Scientist: The target is an ABM domain-containing protein from an Ignavibacteria bacterium.

Target sequence: MDKKIFWVLDTEIKDGKTDEVKSLMNEMIDFTQKNEPGAVHYEWFISSDSKKCTLFEHYSDSDAAMVHLNSFGKNFGMRFMSLLAVKKYVVFGKPDENLKNALDKLGCIYMESISGFSKIINFCYCF

Starting minibinder: QLTEEEKIAAHQGFMGVQEKLLDLPSDISKKEEKELEKLFDKFMKDPKYYDKLMKAIDKIKKQ

Folding the sequences together gives this model.
Amino acid sequence: MDKKIFWVLDTEIKDGKTDEVKSLMNEMIDFTQKNEPGAVHYEWFISSDSKKCTLFEHYSDSDAAMVHLNSFGKNFGMRFMSLLAVKKYVVFGKPDENLKNALDKLGCIYMESISGFSKIINFCYCF
Amino acid sequence: QLTEEEKIAAHQGFMGVQEKLLDLPSDISKKEEKELEKLFDKFMKDPKYYDKLMKAIDKIKKQ
């Protein structure tokens, strides 16, 4: 059973706040990398005009995603919402009941997998 | 477990909070920042904190 959870969060940066957003981004990346082993991929992308950020977040399962949501709300949520306007939130995968209850309060589009694959890059091939 | 009406209301509340937070002055005190952080955390977990959070934001904007 595929348990992984992905999401994409599209935002607009508050005018004149790009430097503050980059500072917040660095804090959130550092915290997530150090404290959340279930955050498998966590990356911020910026548009060429520096007006939009898109976050790509991959969690190993619903529990890992819940850990991130709780940490976000506790440590970063107010600052994030004061600097970035959330425009679209799409969740891929099949959230369990606990995660779905939390996500339903935030408003998102749910997308379940139909079919696909992913590849693991094996460092043994690089030698 | 939320009904469909409760989900819509929660999302509308979240968008309203976002609007207010985007409009905060950049020089709020550390004490004010911490209070808002705690209230926002509670609001994310329980939409009943909407009014308390909105009042706290409005108070900061009036000073």
């Amino acid at each position: 059973m595929d348990k992984k959870i992905f999401w994409v969060l599209d935002t607009e940066i508050k005018d004149g706040k790009t430097d503050e957003v980059k500072s917040l981004m660095n804090e959130m990346i550092d915290f997530t990398q150090k404290n959340e082993p279930g955050a498998v991929h966590y990356e911020w992308f910026i548009s060429s005009d520096s007006k939009k950020c898109t976050l790509f977040e991959h969690y190993s399962d619903s529990d890992a995603a819940m850990v991130h949501l709780n940490s976000f709300g506790k440590n970063f949520g107010m600052r994030f919402m004061s600097l970035l306007a959330v425009k679209k939130y799409v969740v891929f995968g099949k959230p369990d009941e606990n995660l779905k209850n939390a996500l339903d309060k935030l408003g998102c589009i749910y997308m379940e997998s139909i079919s696909g694959f992913s590849k693991i890059i094996n460092f043994c091939y690089c030698f | 477990q939320l009904t469909e009406e409760e989900k819509i209301a929660a999302h509308q509340g979240f968008m309203g909070v976002q609007e207010k937070l985007l409009d905060l002055p950049s020089d709020i005190s550390k004490k004010e920042e911490k209070e808002l952080e705690k209230l926002f955390d509670k609001f994310m977990k329980d939409p009943k904190y909407y009014d308390k959070l909105m009042k706290a934001i409005d108070k900061i904007k009036k000073q």

Colleague: Every structure and effect here is computed, and none has been confirmed by experiment.

Scientist: What happens with Glu33Leu and Asp41Trp, both in the binder's second helix?

Colleague: This mutant is predicted to bind more weakly than the start, which stays the running best. Leu33 rests against target Met78, as the glutamate does. Trp41 keeps the aspartate's contacts with target Gly73 and Lys74 and reaches Asn70. Contacts also shift along the binder's first helix, where Leu22 loses target Leu84. Neither mutation can be blamed individually.

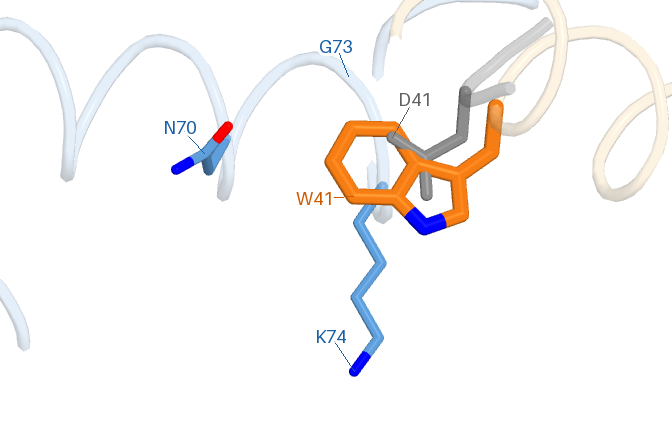
Asp41Trp beside target Asn70, Gly73 and Lys74, with the old side chain gray, the new one orange and target residues blue. The close-ups each come from a single predicted structure, whose polar contacts are dashed; the description keeps to bonds found in a majority of the models.

Scientist: How about Leu22Trp in the first helix with Phe40Leu in the second?

Colleague: The predicted effect is strongly negative, and the binder cannot be placed reliably. In the running best, Leu22 lies along target Ser82 to Ala85, while Phe40 covers target Gly77, Met78 and Met81. Tryptophan may crowd one site, or leucine may underfill the other.

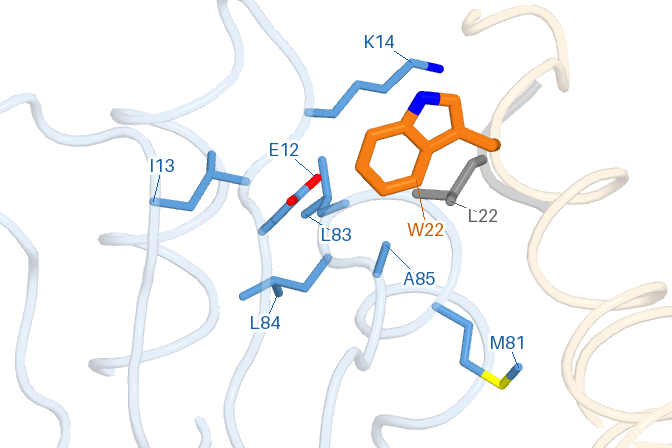
Leu22Trp with target Lys14, Met81, Leu83, Leu84 and Ala85.

Scientist: And Gln18Glu, in the first helix, together with Glu33Leu?

Colleague: The pair is predicted to impair binding severely, leaving the complex uncertain. Gln18 hydrogen-bonds to the backbone of target Val86, and Glu33 touches target Met78. Glutamate cannot donate a hydrogen bond as glutamine can, which is a plausible cause, though this mutant doesn't isolate it.

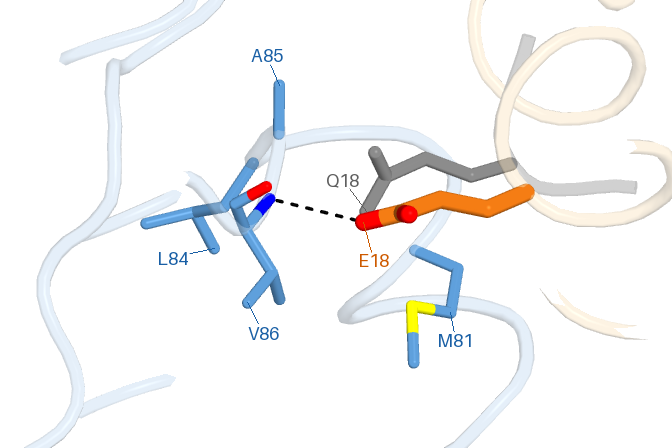
Gln18Glu near target Met81, Leu84, Ala85 and Val86.

Scientist: What do Ser26His and Ile28Gln do in the loop between those helices?

Colleague: Together they have a negative predicted effect. Position 26 only grazes target Lys17 with either side chain, and position 28 has no lasting target contact before or after. The contacts don't explain the loss.

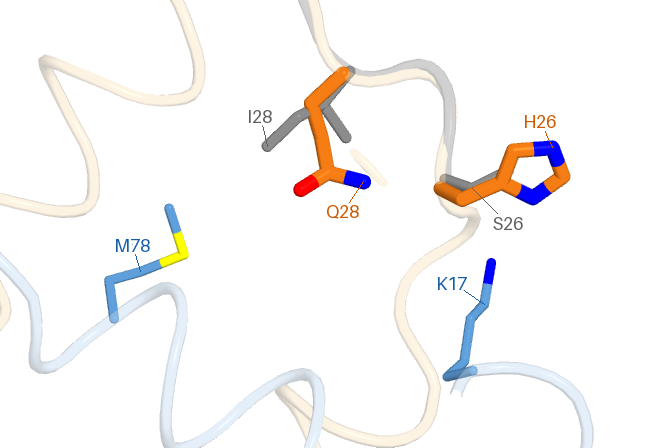
Ser26His and Ile28Gln with target Lys17 and Met78.

Scientist: Suppose the second helix takes Glu37Tyr and Asp41Ala.

Colleague: That mutant is predicted to bind much more weakly. Tyr37 keeps the glutamate's contact with target Met78 and adds Asn75 and Phe76, but Ala41 hardly reaches target Gly73 and Lys74, where the aspartate sits. Binder Leu22 also loses target Leu84. The new aromatic contacts apparently don't make up for what is disturbed.

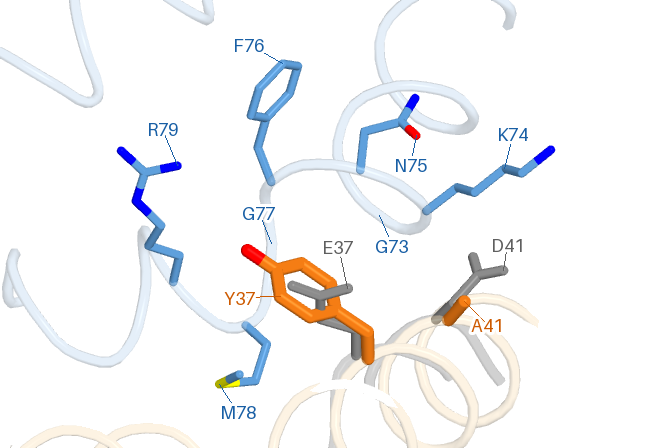
Glu37Tyr and Asp41Ala along target Gly73 to Arg79.

Scientist: What about reversing a charge with Glu33Lys?

Colleague: Predicted binding is essentially unchanged, so the start remains the running best. Lysine leans on target Met78 just as glutamate does. That suggests the contact uses the hydrocarbon stretch both side chains share, with little regard for the charge at the tip.

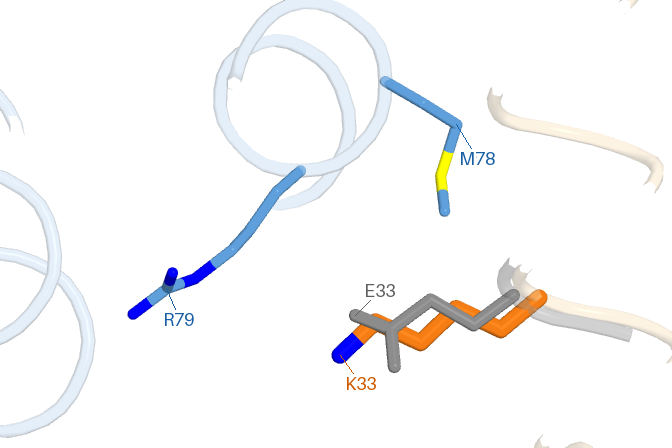
Glu33Lys beside target Met78 and Arg79.

Scientist: How does Gln18Ala fare on its own?

Colleague: It has a large negative predicted effect, with no dependable placement on the target. Glutamine fits against target Met81, Ala85 and Val86 and bonds to the Val86 backbone. Alanine's methyl group is much shorter and cannot hydrogen-bond, so the mutation probably removes an anchor.

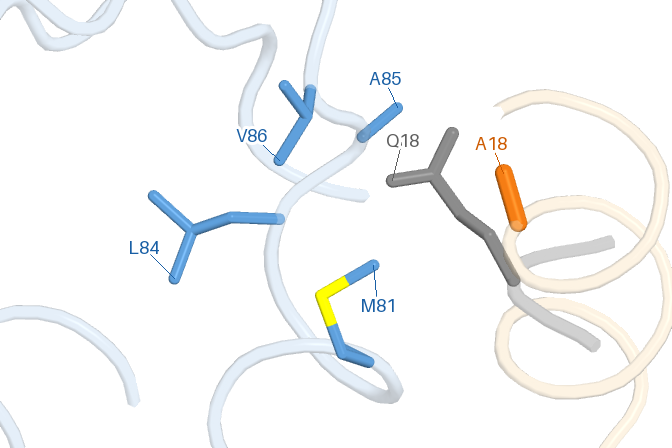
Gln18Ala, overlaid on the earlier design's pose, with target Met81, Leu84, Ala85 and Val86.

Scientist: And Ser26Asp, in the loop?

Colleague: This mutant is predicted to bind more tightly and becomes the running best. Where serine only brushes target Lys17, aspartate forms a salt bridge with it. A negative charge facing that lysine seems to turn a marginal contact into a useful one.

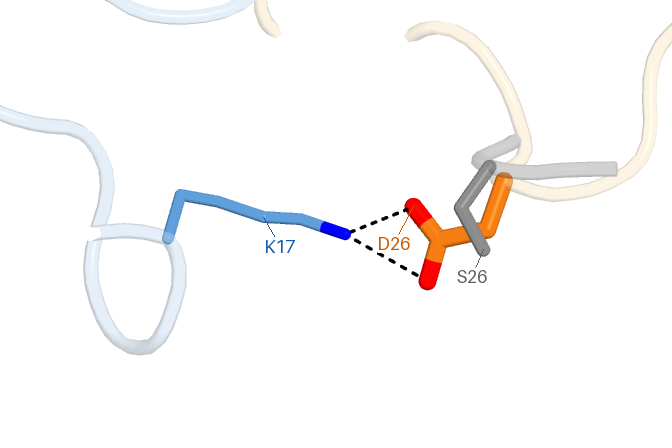
Ser26Asp beside target Lys17.

Scientist: With Asp26 carried forward, what does Gln18Trp do?

Colleague: It is predicted to impair binding greatly, and no trustworthy arrangement emerges. The bulky indole probably cannot reproduce glutamine's hydrogen bond to the target Val86 backbone. Taken with alanine, this suggests the site is particular about both size and polar groups.

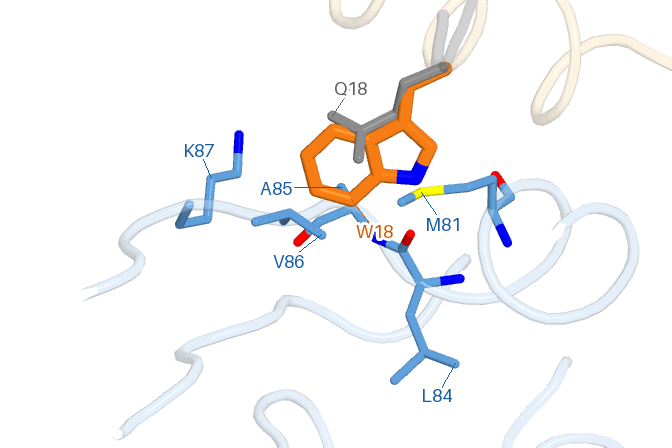
Gln18Trp, overlaid on the earlier design's pose, with target Met81 and Leu84 to Lys87.

Scientist: What about Leu36Arg in the second helix?

Colleague: The predicted effect is strongly negative. Leu36 is among the binder residues surrounding target Met78, and a long, charged arginine is likely a poor partner for that nonpolar side chain here. The mutant's position is too uncertain to describe its new contacts.

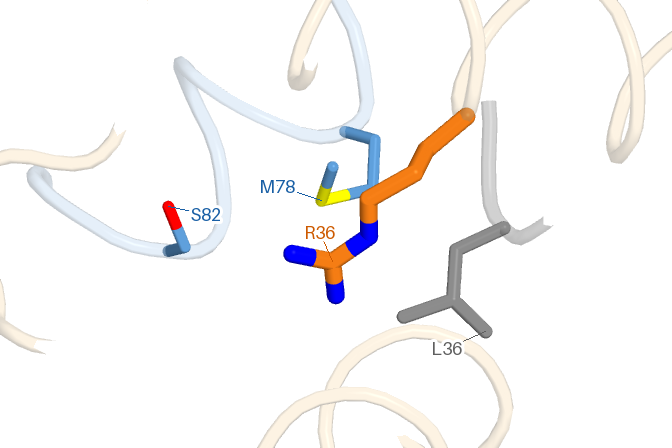
Leu36Arg, overlaid on the earlier design's pose, with target Met78 and Ser82.

Scientist: And Phe40Arg, a turn further along?

Colleague: That mutant is predicted to bind far more weakly, with no settled docking. The phenylalanine ring lies over target Gly77, Met78 and Met81. Glycine leaves room for a flat ring, and methionines pack well against aromatics, whereas arginine would bring a charge into this greasy patch.

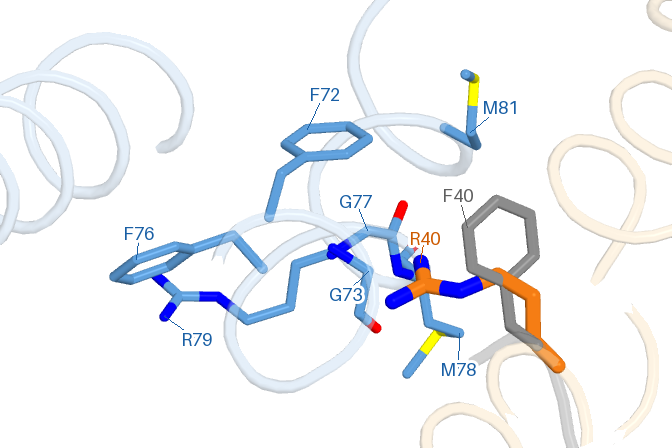
Phe40Arg, overlaid on the earlier design's pose, with target residues including Gly77, Met78 and Met81.

Scientist: In the first helix, what comes of His11Leu?

Colleague: It is predicted to impair binding sharply, and the binder's placement becomes unreliable. In the running best, His11 hydrogen-bonds to the backbone of target Leu106 and sits against Gly107. Leucine has neither a flat ring nor polar side-chain atoms, so it presumably suits this exposed backbone poorly.

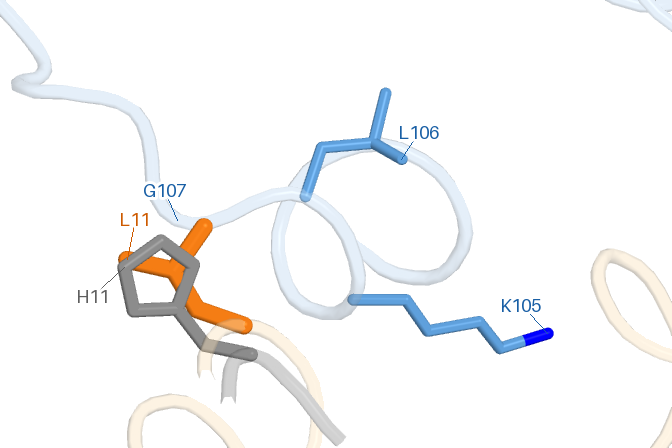
His11Leu, overlaid on the earlier design's pose, with target Lys105, Leu106 and Gly107.

Scientist: How about Lys7Tyr in that helix, combined with Asp26Asn?

Colleague: Their predicted effect is large and negative. Lys7 forms a salt bridge with target Asp104, despite the like charge of target Lys100 nearby, while Tyr7 touches target Gly107 instead. Asn26 still hydrogen-bonds to target Lys17 but gives up the charge pairing. Losing the salt bridges probably matters, though their shares can't be separated.

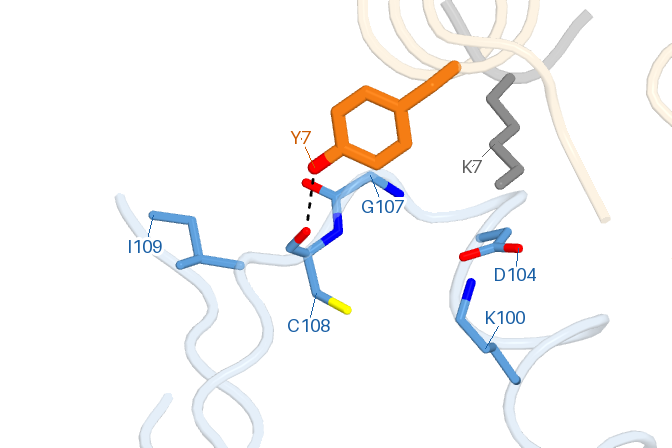
Lys7Tyr with target Lys100, Asp104 and Gly107 to Ile109.

Scientist: What does Met15Phe do, also in the first helix?

Colleague: The mutant is predicted to bind more weakly. Neither methionine nor phenylalanine touches the target consistently, so the contacts offer no explanation.

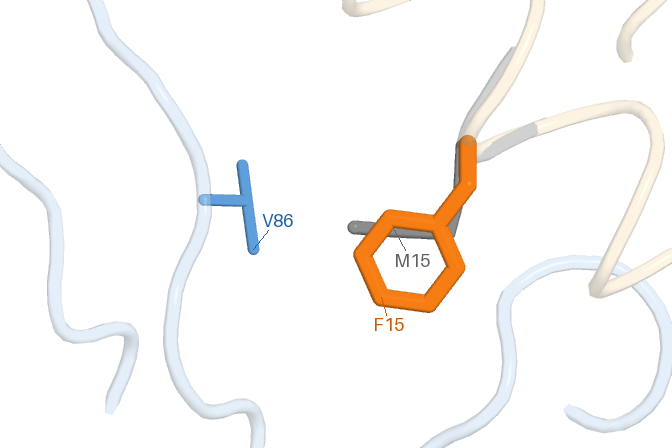
Met15Phe shown with target Val86.

Scientist: And Leu22Asp?

Colleague: Binding is predicted to be much weaker. Aspartate gains a salt bridge with target Lys14 but loses leucine's packing along target Ser82 to Ala85 and its backbone hydrogen bond to Lys14. Further away, binder Glu33 loses target Met78 and binder Pro47 loses target Lys105. The charge pair appears to be a poor trade for that close fit.

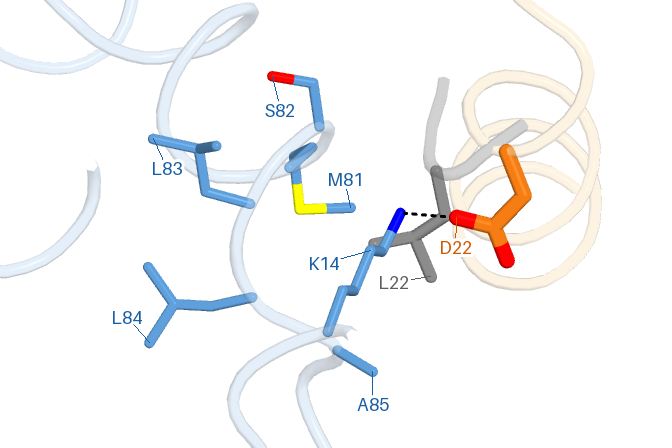
Leu22Asp with target Lys14 and Met81 to Ala85.

Scientist: What happens with Met44Trp, near the end of the second helix?

Colleague: It is predicted to improve binding, and joins Asp26 in the running best. Like methionine, tryptophan rests against target Phe72 and Gly73. It also contacts target Leu106, as Met44 does in the starting design, and hydrogen-bonds to the backbone of target Leu69. Binder His11 gains a backbone-to-backbone bond with target Lys105. The indole likely helps by combining a broad nonpolar face with an NH donor.

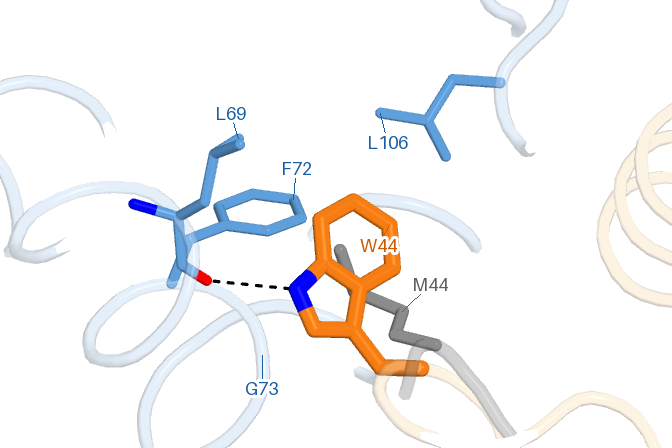
Met44Trp among target Leu69, Phe72, Gly73 and Leu106.

Scientist: On that background, what about Gln1Ser at the N-terminus with Gln18Asn?

Colleague: The predicted effect is positive, and both mutations enter the running best. Position 1 only skims target Asn101 either way. Asn18 gives up packing against target Ala85 and Val86, but hydrogen-bonds to the backbones of Met81 and Leu84 as well as Val86. Binder Phe14 now reaches target Val86, and binder Leu22 presses against target Lys14. The shorter amide may let the helix settle closer, though neither mutation is assessed alone.

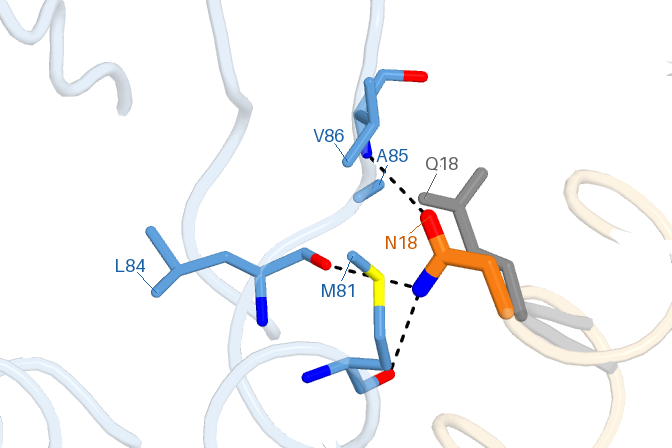
Gln18Asn with target Met81, Leu84, Ala85 and Val86.

Scientist: And Trp44Lys?

Colleague: This mutant is predicted to bind far more weakly than the running best, and its bound arrangement is unresolved. Lysine can donate hydrogen bonds, but it is charged and flexible, and probably cannot replace the ring against target Phe72, Gly73 and Leu106. Trp44 stays.

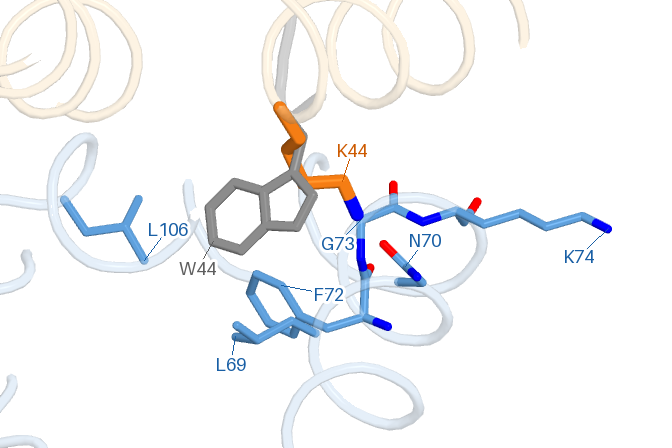
Trp44Lys, overlaid on the earlier design's pose, with target residues including Leu69, Phe72, Gly73 and Leu106.

Scientist: Which design is best overall?

Colleague: The one carrying Gln1Ser, Gln18Asn, Ser26Asp and Met44Trp, which is predicted to bind much more tightly than the start, with a confidently modelled interface.

Final sequence: SLTEEEKIAAHQGFMGVNEKLLDLPDDISKKEEKELEKLFDKFWKDPKYYDKLMKAIDKIKKQ

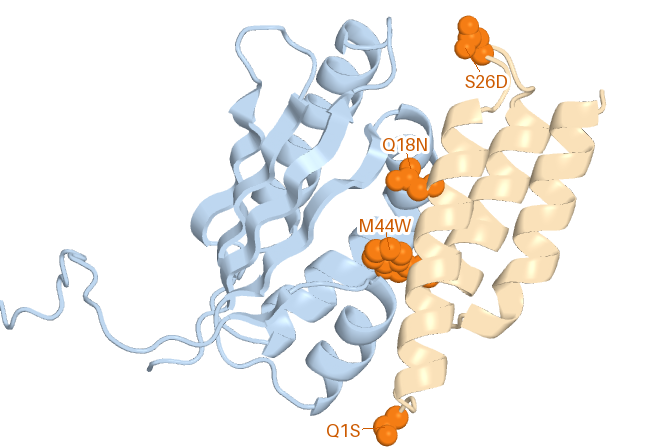
The final complex, with the target pale blue, the binder pale orange and side chains that differ from the start as orange spheres.

Scientist: So what does this target want from a binder?

Colleague: The predictions favor a nonpolar core of binder Phe14, Leu21, Leu22, Leu36 and Phe40 over target Met78, Met81 and their neighbors, although positions 14 and 21 are never varied. They also favor side chains that can hydrogen-bond to the target's backbone: an amide at binder position 18, with asparagine in the best design, histidine at 11, and tryptophan at 44, which adds broad packing. Around that core they favor complementary charges, with binder Asp26 facing target Lys17 and probably binder Lys7 facing target Asp104. Binder position 33 accepts either charge.

They disfavor charged replacements for the binder's packing residues at 22, 36, 40 and 44, even when a salt bridge results, along with a tiny or bulky residue at 18 and leucine at 11. Extra aromatic bulk is no general remedy, as its only predicted gain comes at 44, where the ring both fits the surface and finds a backbone partner.